# Supplementary Note: A Nanobody Interface on a PsbP C-Terminal Domain-Containing Protein

## The covered surface

The surface covered by the binder centers on a mostly nonpolar helix, flanked by strands and loops that carry charged side chains. It belongs to a PsbP C-terminal domain-containing protein from Cytophagales. The binder is a nanobody, and most of its contacts come from its third loop, CDR3. Every structure and every binding outcome described here was computed; none was measured.

Target sequence: MIKIGLLIFLFFNINEEGHKLVKTKITNNITVSIPKELMAMTPEDIALRHPSVRKPIAAFTDPDRVIDFSIKTSATQWPDANIEMSQQFFKAGIYNLYDRVEMIEEGIREIHHKKYIYFEFDSRINGDRRAIGDQEAIVKYSYVLYLVEKNRTLVITFTCPDQMKSEWQETARAVMNSLKIK

Starting binder sequence: EVQLVESGGGLVQPGGSLRLSCAASGRTSGIVAMAWFRQAPGQEREFVAGINLKGGTTLYADSVRGRFTNSRDNSKNTLYLQMNSLRAEDTAVYYCAALVGDRGFGPDPGDFDMYWGQGTLVTVSS

The predicted pose of the binder on its target:
């Protein structure tokens, strides 16, 4: 029953569309395909979600404000000759942001003629044990790209709640694979 | 804003030892990792050694593994690099770097900033 249902579902999915991606021109030099379900963040969303003085180049979210996609500039310049060690430095940073990190995949990958450091992972911020019910744990899925170039570093991030991972993981990967940065 | 100040550089003979220090000040609560980089004349800045401040994990470039040791004091605001068995090719300006991130509720790894010190010169020569 379940296996037969799964096979029927897989065959049916060949003829159905998942999240529909819309090719979007972010700047003259950046295009990416964005799911129709996401919309550009308002200035209020940006102020709340990205309080840094460095404003994102692009920021998208869903109507419930639980899925985030952003493209940001870092002011930091990274030595090109040490990309694998920069990967380990960013990895150390990621592991320090959260109480738990489950790394799904990491490495160096090429997307449309540019090399990126990437991390795909699940993360957890524990709730307050003394105040059970006051602060709940935050559990998320994340996909992060770092484009380290001589004059700039770009950071591209997709996040969603863990309970939405099964629905959104393949879409996140497709969005990242659609990225064209000149 | 984070400030990093390196010290301990100098002239040393091949086979000798030096200990570098990096003092961090300012908004240090956001530091999630610290590292040493170095830059020889005419070369790109390269990674030397790093430490994960949460778990204390230490990473080393292959060229220095077994000779250099990262550590930090009990205050956790000062990073040290013990350099032993120094070679001429270790001659460089050594820079301390810190990764700073928002550790608030719902942190975003895309918000890392890196801060650099001004560097300290290490010369290994007869």
């Amino acid at each position: 029953m379940i296996k037969i249902g799964l096979l029927i579902f897989l065959f049916f999915n060949i003829n159905e569309e998942g999240h529909k991606l819309v090719k979007t021109k972010i700047t003259n030099n950046i295009t990416v395909s964005i799911p129709k379900e996401l919309m550009a963040m308002t200035p209020e969303d940006i102020a709340l979600r990205h309080p840094s003085v460095r404003k994102p180049i692009a920021a998208f979210t869903d109507p419930d404000r639980v899925i985030d996609f952003s493209i940001k500039t870092s002011a930091t310049q990274w030595p090109d000759a040490n990309i694998e060690m920069s990967q380990q430095f960013f990895k150390a940073g990621i592991y320090n942001l959260y109480d738990r990190v489950e790394m799904i995949e990491e490495g160096i990958r090429e997307i449309h003629h540019k090399k990126y450091i990437y991390f795909e992972f699940d993360s957890r911020i524990n709730g307050d044990r003394r105040a059970i019910g006051d602060q709940e744990a935050i559990v998320k899925y994340s996909y992060v790209l770092y484009l380290v170039e001589k004059n700039r570093t770009l950071v591209i991030t997709f996040t969603c709640p863990d309970q939405m991972k099964s629905e959104w993981q393949e879409t996140a990967r497709a969005v990242m694979n659609s990225l064209k940065i000149k | 804003e984070v400030q990093l100040v390196e010290s301990g550089g100098g002239l040393v003979q091949p086979g000798g030892s030096l200990r570098l220090s990096c003092a961090a000040s300012g908004r240090t609560s956001g530091i999630v990792a610290m590292a040493w980089f170095r830059q020889a004349p005419g070369q790109e800045r390269e990674f030397v050694a790093g430490i994960n401040l949460k778990g204390g994990t230490t990473l080393y470039a292959d060229s220095v593994r077994g000779r250099f040791t990262n550590s930090r004091d009990n205050s956790k605001n000062t990073l040290y690099l013990q350099m032993n068995s120094l070679r001429a090719e270790d001659t460089a300006v050594y820079y301390c770097a810190a990764l700073v991130g928002d550790r608030g509720f719902g942190p975003d790894p895309g918000d890392f900033d890196m801060y650099w010190g001004q560097g300290t010169l290490v010369t290994v020569s007869s």

Residues are numbered sequentially along each chain. In the starting model, the binder's A33, A35, L99 and M114 packed against the target's F89, while its F112 lay along the target's F90, G93, I94 and L97. Beside this nonpolar area, the binder's D108 and D111 formed salt bridges with the target's K72. The starting binder was the first working design.

## The CDR3 crest

Trial 1 combined two edits, P to G at position 107 and F to I at position 112. P107 had packed on the target's L97, Y98 and I125, and F112 on its F90, G93, I94 and L97. As a result of the paired edits, predicted affinity toward the target was gained, and both were carried forward. G107 now made a backbone hydrogen bond to the target's K140, while I112 kept G93, I94 and L97 but lost F90. A smaller nonpolar side chain may suit the helix at 112, but the two contributions were not separated.

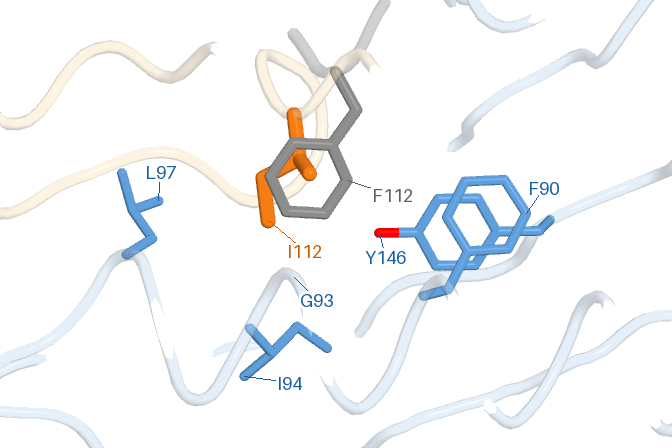
F to I at position 112, with the old side chain in gray, the new one in orange and the target's F90, G93, I94, L97 and Y146 in blue. The close-ups each come from a single predicted structure, whose polar contacts are dashed; the text goes by what most predictions agree on, which may be fewer bonds.

Trial 2 changed G to K at position 107, where the glycine's backbone had bonded to the target's K140. Carrying K107, the complex with the target was predicted to be far less stable than the working design, which was retained. The hydrogen bond was gone, and the lysine only grazed the target's L97. A long, charged side chain probably gained little from a nonpolar neighbor.

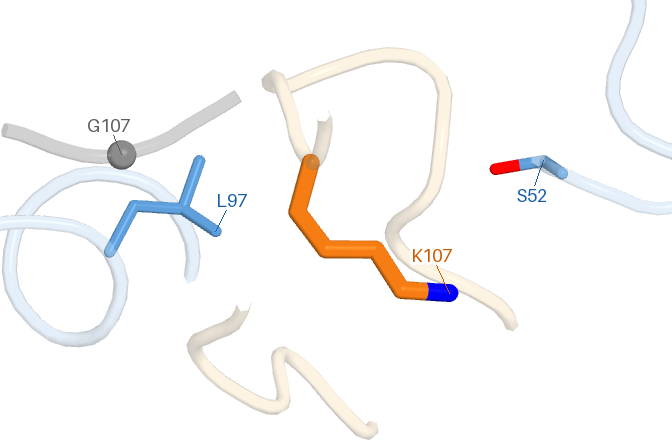
G to K at position 107, with the old binder laid onto the new pose and the target's S52 and L97 drawn.

Trial 3 changed G to A at position 110, a glycine in light contact with the target's K72, V155 and T157. Within the binder, this change was predicted to decrease affinity for the target, so G110 stayed. The alanine packed on K72 and V155, so contact increased even as the prediction worsened. Even one added methyl group may have been too much bulk here.

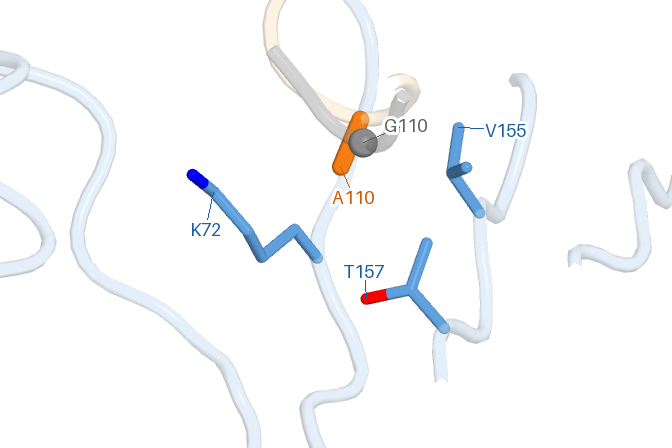
G to A at position 110, beside the target's K72, V155 and T157.

Trial 4 changed G to D at position 106, which had lightly touched the target's Y98, S123, I125, I138 and K140. The edit was predicted to leave binding to the target about unchanged, and it was not carried forward. D106 formed salt bridges with the target's R49 and K140, packed on I138 and K140, and made a backbone hydrogen bond to K140. The contacts do not explain why so many additions brought no predicted gain.

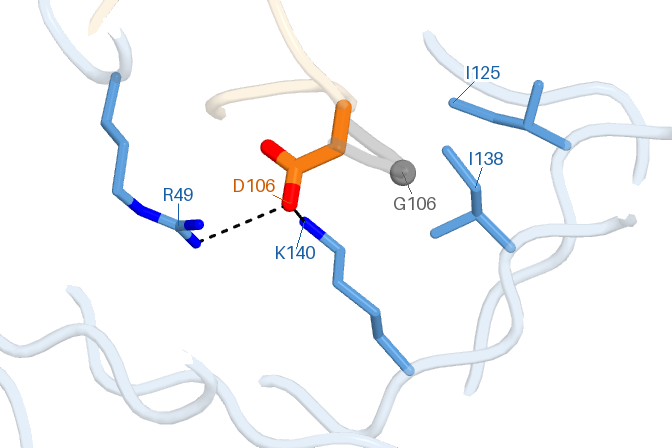
G to D at position 106, near the target's R49, I125, I138 and K140.

Trial 5 paired D to W at position 108 with D to E at position 111. Both aspartates had formed salt bridges with the target's K72, and D108 also sat near the like-charged D68. Model output for the pair: impaired binding to the target. The working design was unchanged. W108 packed on the target's R49, V66 and D68, while E111 bridged to R54 and K72. Since E111 kept its negative charge, the charge lost at 108 was the likelier cause, though this trial could not isolate it.

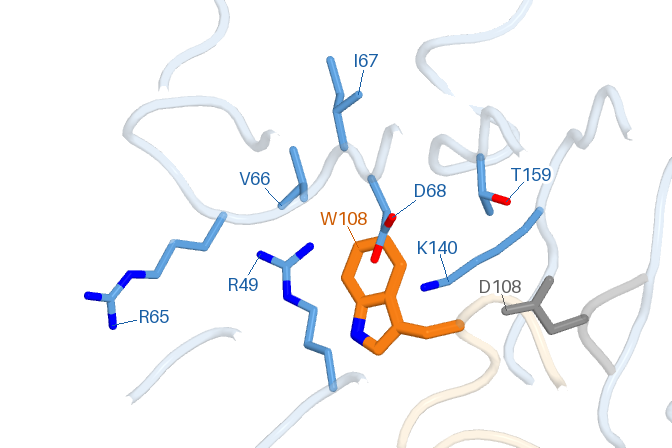
D to W at position 108, with the old binder laid onto the new pose and the target's R49, R65, V66, I67, D68, K140 and T159 drawn.

## CDR1 and the outer CDR3 loop

Trial 6 combined V to T at position 32 with F to Y at position 105. V32 had brushed the target's N96 and L97; F105 had packed on L48 and R49 and made a backbone hydrogen bond to K140. As a result of the two edits, predicted affinity toward the target was neither clearly gained nor lost, and neither was adopted. T32 still grazed N96, and Y105 kept all the contacts of F105. The retained aromatic ring probably accounts for the similarity at 105.

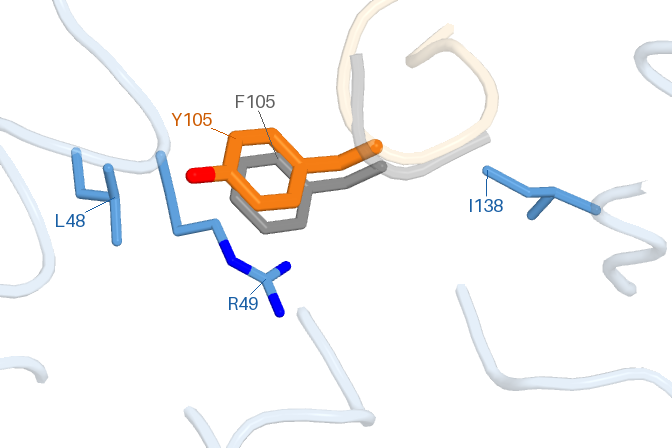
F to Y at position 105, against the target's L48, R49 and I138.

Trial 7 joined L to M at position 99 and D to W at position 102. L99 had packed on the target's G93 and N96, while D102 had only light contact with P51 and L97. Carrying both edits, the complex with the target appeared, in the model, about as stable as the working design, which stood. M99 packed on F89, A92 and G93, and W102 on R49 and P51. Leucine and methionine are both nonpolar and similar in size, which may explain the tolerance at 99.

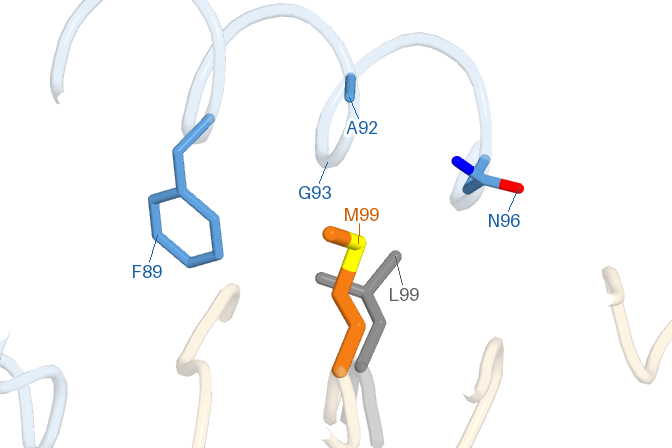
L to M at position 99, beside the target's F89, A92, G93 and N96.

Trial 8 returned to position 106 with G to P, replacing the same lightly touching glycine. Within the binder, the change was predicted to decrease affinity for the target, and G106 remained. P106 packed on the target's I138. That contact does not explain the loss; proline's stiffer backbone is one possible reason.

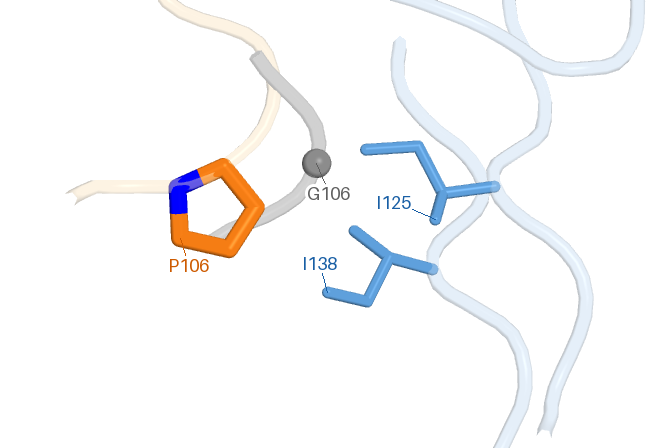
G to P at position 106, with the old binder laid onto the new pose and the target's I125 and I138 drawn.

## CDR2 and the arginine of CDR3

Trial 9 combined N to Y at position 52, in CDR2, with Y to F at position 115. The side chain of N52 had hydrogen-bonded to both the backbone and the side chain of the target's N96, and Y115 had packed on A75. Together the edits were predicted to weaken binding to the target, and both were dropped. Y52 only packed on N96, while F115 still packed on A75. The lost polar pairing at 52 is the likelier reason, though the edits were not tested apart.

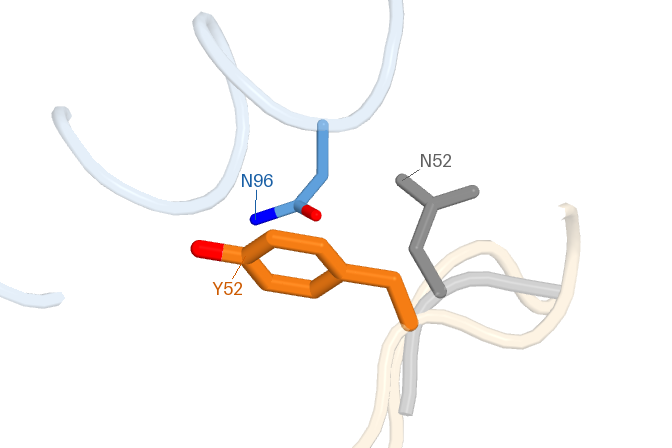
N to Y at position 52, facing the target's N96.

Trial 10 changed R to F at position 103. The arginine had formed a salt bridge with the target's D99, hydrogen-bonded to the backbone of L97, and packed on L97 and I125. Model output for the edit: impaired binding to the target. R103 was kept. F103 held no steady contact with the target, and without a positive charge it could not replace the pairing with D99.

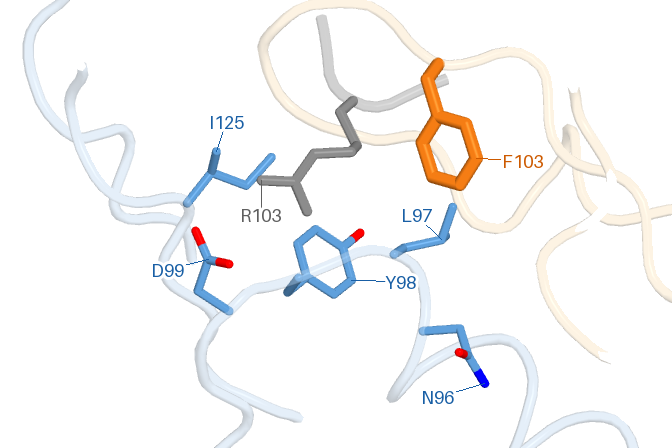
R to F at position 103, near the target's N96, L97, Y98, D99 and I125.

## The charged side of CDR3

Trial 11 tested D to W at position 108 alone, again removing the salt bridge to the target's K72 and the nearby like charge of D68. As a result of this edit, predicted affinity toward the target was lost, and D108 stayed. W108 packed on R49, R65, V66, I67 and D68. Broad packing evidently did not make up for the missing negative charge, so the tryptophan was enough by itself to weaken the prediction.

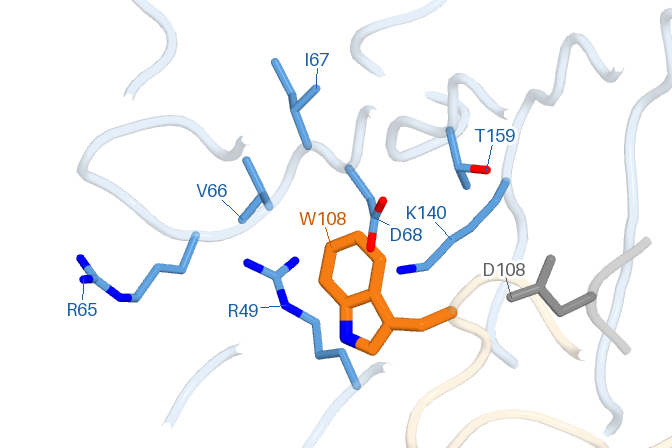
D to W at position 108 as a single edit, with the old binder laid onto the new pose and the target's R49, R65, V66, I67, D68, K140 and T159 drawn.

Trial 12 changed D to Q at position 111, where the aspartate had bridged to the target's K72. Carrying Q111, the complex with the target was predicted to be less stable than the working design, which was kept. The glutamine's side chain hydrogen-bonded to the backbone of T73. Being neutral, it could not restore the charge pairing with K72, a likely reason for the loss.

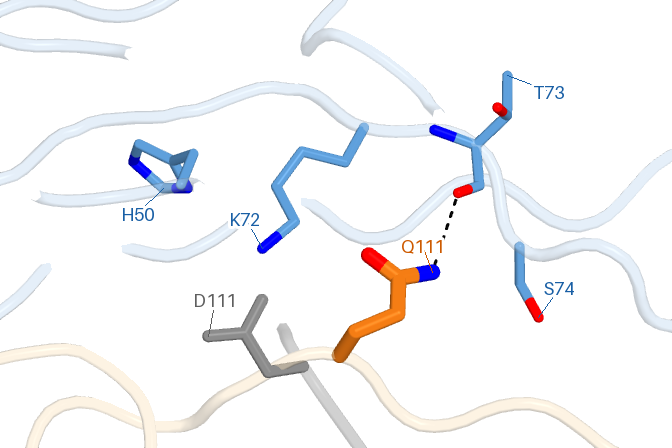
D to Q at position 111, near the target's H50, K72, T73 and S74.

Trial 13 paired D to G at position 102 with R to Y at position 103. D102 had touched the target's P51 and L97 lightly; R103 had held D99, L97 and I125. Within the binder, the paired change was predicted to decrease affinity for the target, and neither edit was kept. G102 grazed L97 and Y103 grazed P51. The missing positive charge at 103 again offers a plausible reason, although G102 may have contributed.

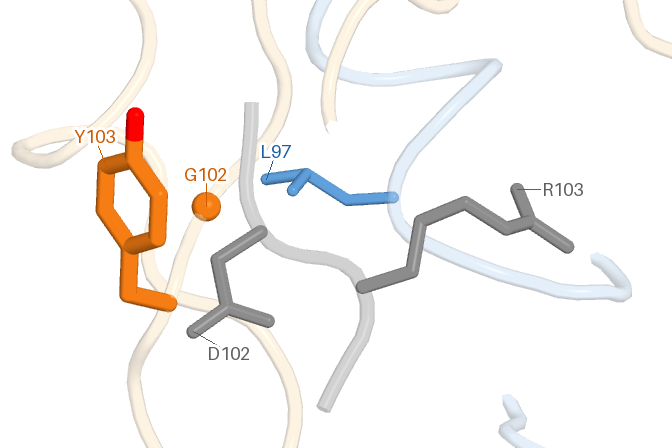
R to Y at position 103 and D to G at position 102, with the old binder laid onto the new pose and the target's L97 drawn.

## CDR1 against the helix, and the CDR3 flank

Trial 14 combined A to V at position 33 with D to T at position 111. A33 had packed on the target's N96, and D111 had bridged to K72. The pair was predicted to leave binding to the target about unchanged, and the working design stayed in place. V33 only grazed N96, T111 only grazed K72, and D108 also lost its bridge to K72. The contacts do not explain why these losses cost so little; a benefit from V33 could have offset them, but the pair cannot show it.

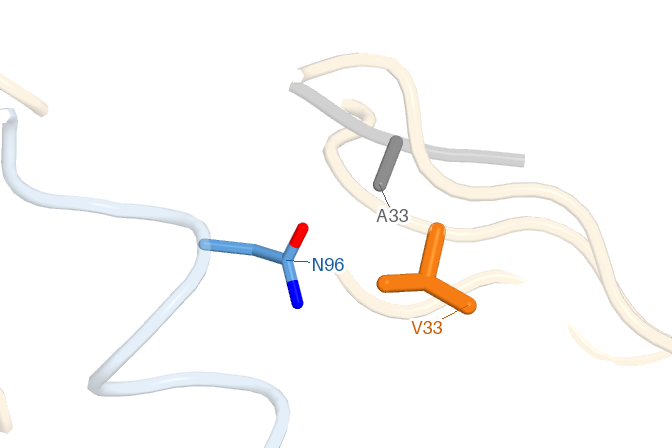
A to V at position 33, beside the target's N96.

Trial 15 combined D to E at position 102 with P to M at position 109. D102 had grazed the target's P51 and L97; P109 had packed on F121, V144 and T157 and made a backbone hydrogen bond to Y146. Model output for the pair: improved binding to the target. Both edits joined the working design. E102 only grazed L97, while M109 packed on I94, L97, V144 and T157, giving up the bond to Y146. Methionine's longer nonpolar side chain may have helped, but the pair was never split.

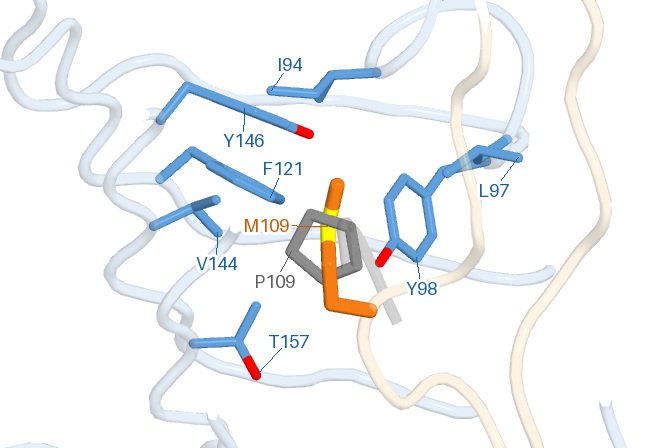
P to M at position 109, near the target's I94, L97, Y98, F121, V144, Y146 and T157.

Trial 16 tested A to V at position 33 alone, in the design now carrying E102 and M109. There, A33 had no steady contact with the target. As a result of this edit, predicted affinity toward the target was gained, and V33 was carried forward. It touched F89 and A92 only lightly; its slightly larger nonpolar side chain may suit that part of the helix.

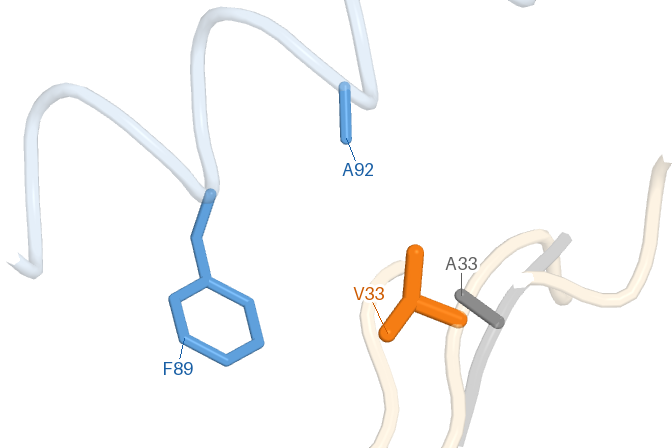
A to V at position 33, beside the target's F89 and A92.

## The final design

The overall best was the design from trial 16, carrying V33, E102, G107, M109 and I112. It was predicted to bind far better than the starting binder.

Final binder sequence: EVQLVESGGGLVQPGGSLRLSCAASGRTSGIVVMAWFRQAPGQEREFVAGINLKGGTTLYADSVRGRFTNSRDNSKNTLYLQMNSLRAEDTAVYYCAALVGERGFGGDMGDIDMYWGQGTLVTVSS

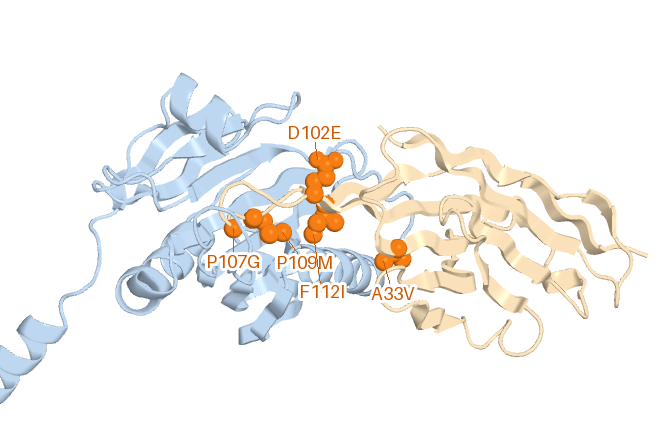
The whole final complex, with the target in pale blue, the binder in pale orange and the side chains that differ from the start as orange spheres.

## What this target wants from a binder

The predictions favor a nonpolar CDR3 face against the target's helix. In the final model, I112 packed on F90, G93, I94 and L97, M109 reached I94 and L97, and L99 and M114 covered F89. Isoleucine at 112 and methionine at 109 each arrived with another edit, so their separate value is unproven. Valine at 33 was favored when tested alone.

Charge should match the surroundings. Arginine at 103 suited the target's D99, and both aromatic replacements fared worse, one of them alongside a second edit. Aspartate at 108 faced the target's basic side chains, and tryptophan there was unfavorable both times. Aspartate at 111 paired with K72; glutamine was worse, although threonine was tolerated alongside V33.

The predictions also favor glycine at 110 and at 107, where lysine was especially costly. At 106, glycine was preferable to proline, while aspartate was merely neutral. An aromatic residue at 105 suited L48 and R49. Asparagine at 52 is a sensible default, but its bond to N96 was also absent in the improved model of trial 15, so it does not look essential.

The main things to avoid are bulk at the CDR3 glycines, neutral replacements for well-paired charges, and the assumption that more contacts mean stronger predicted binding.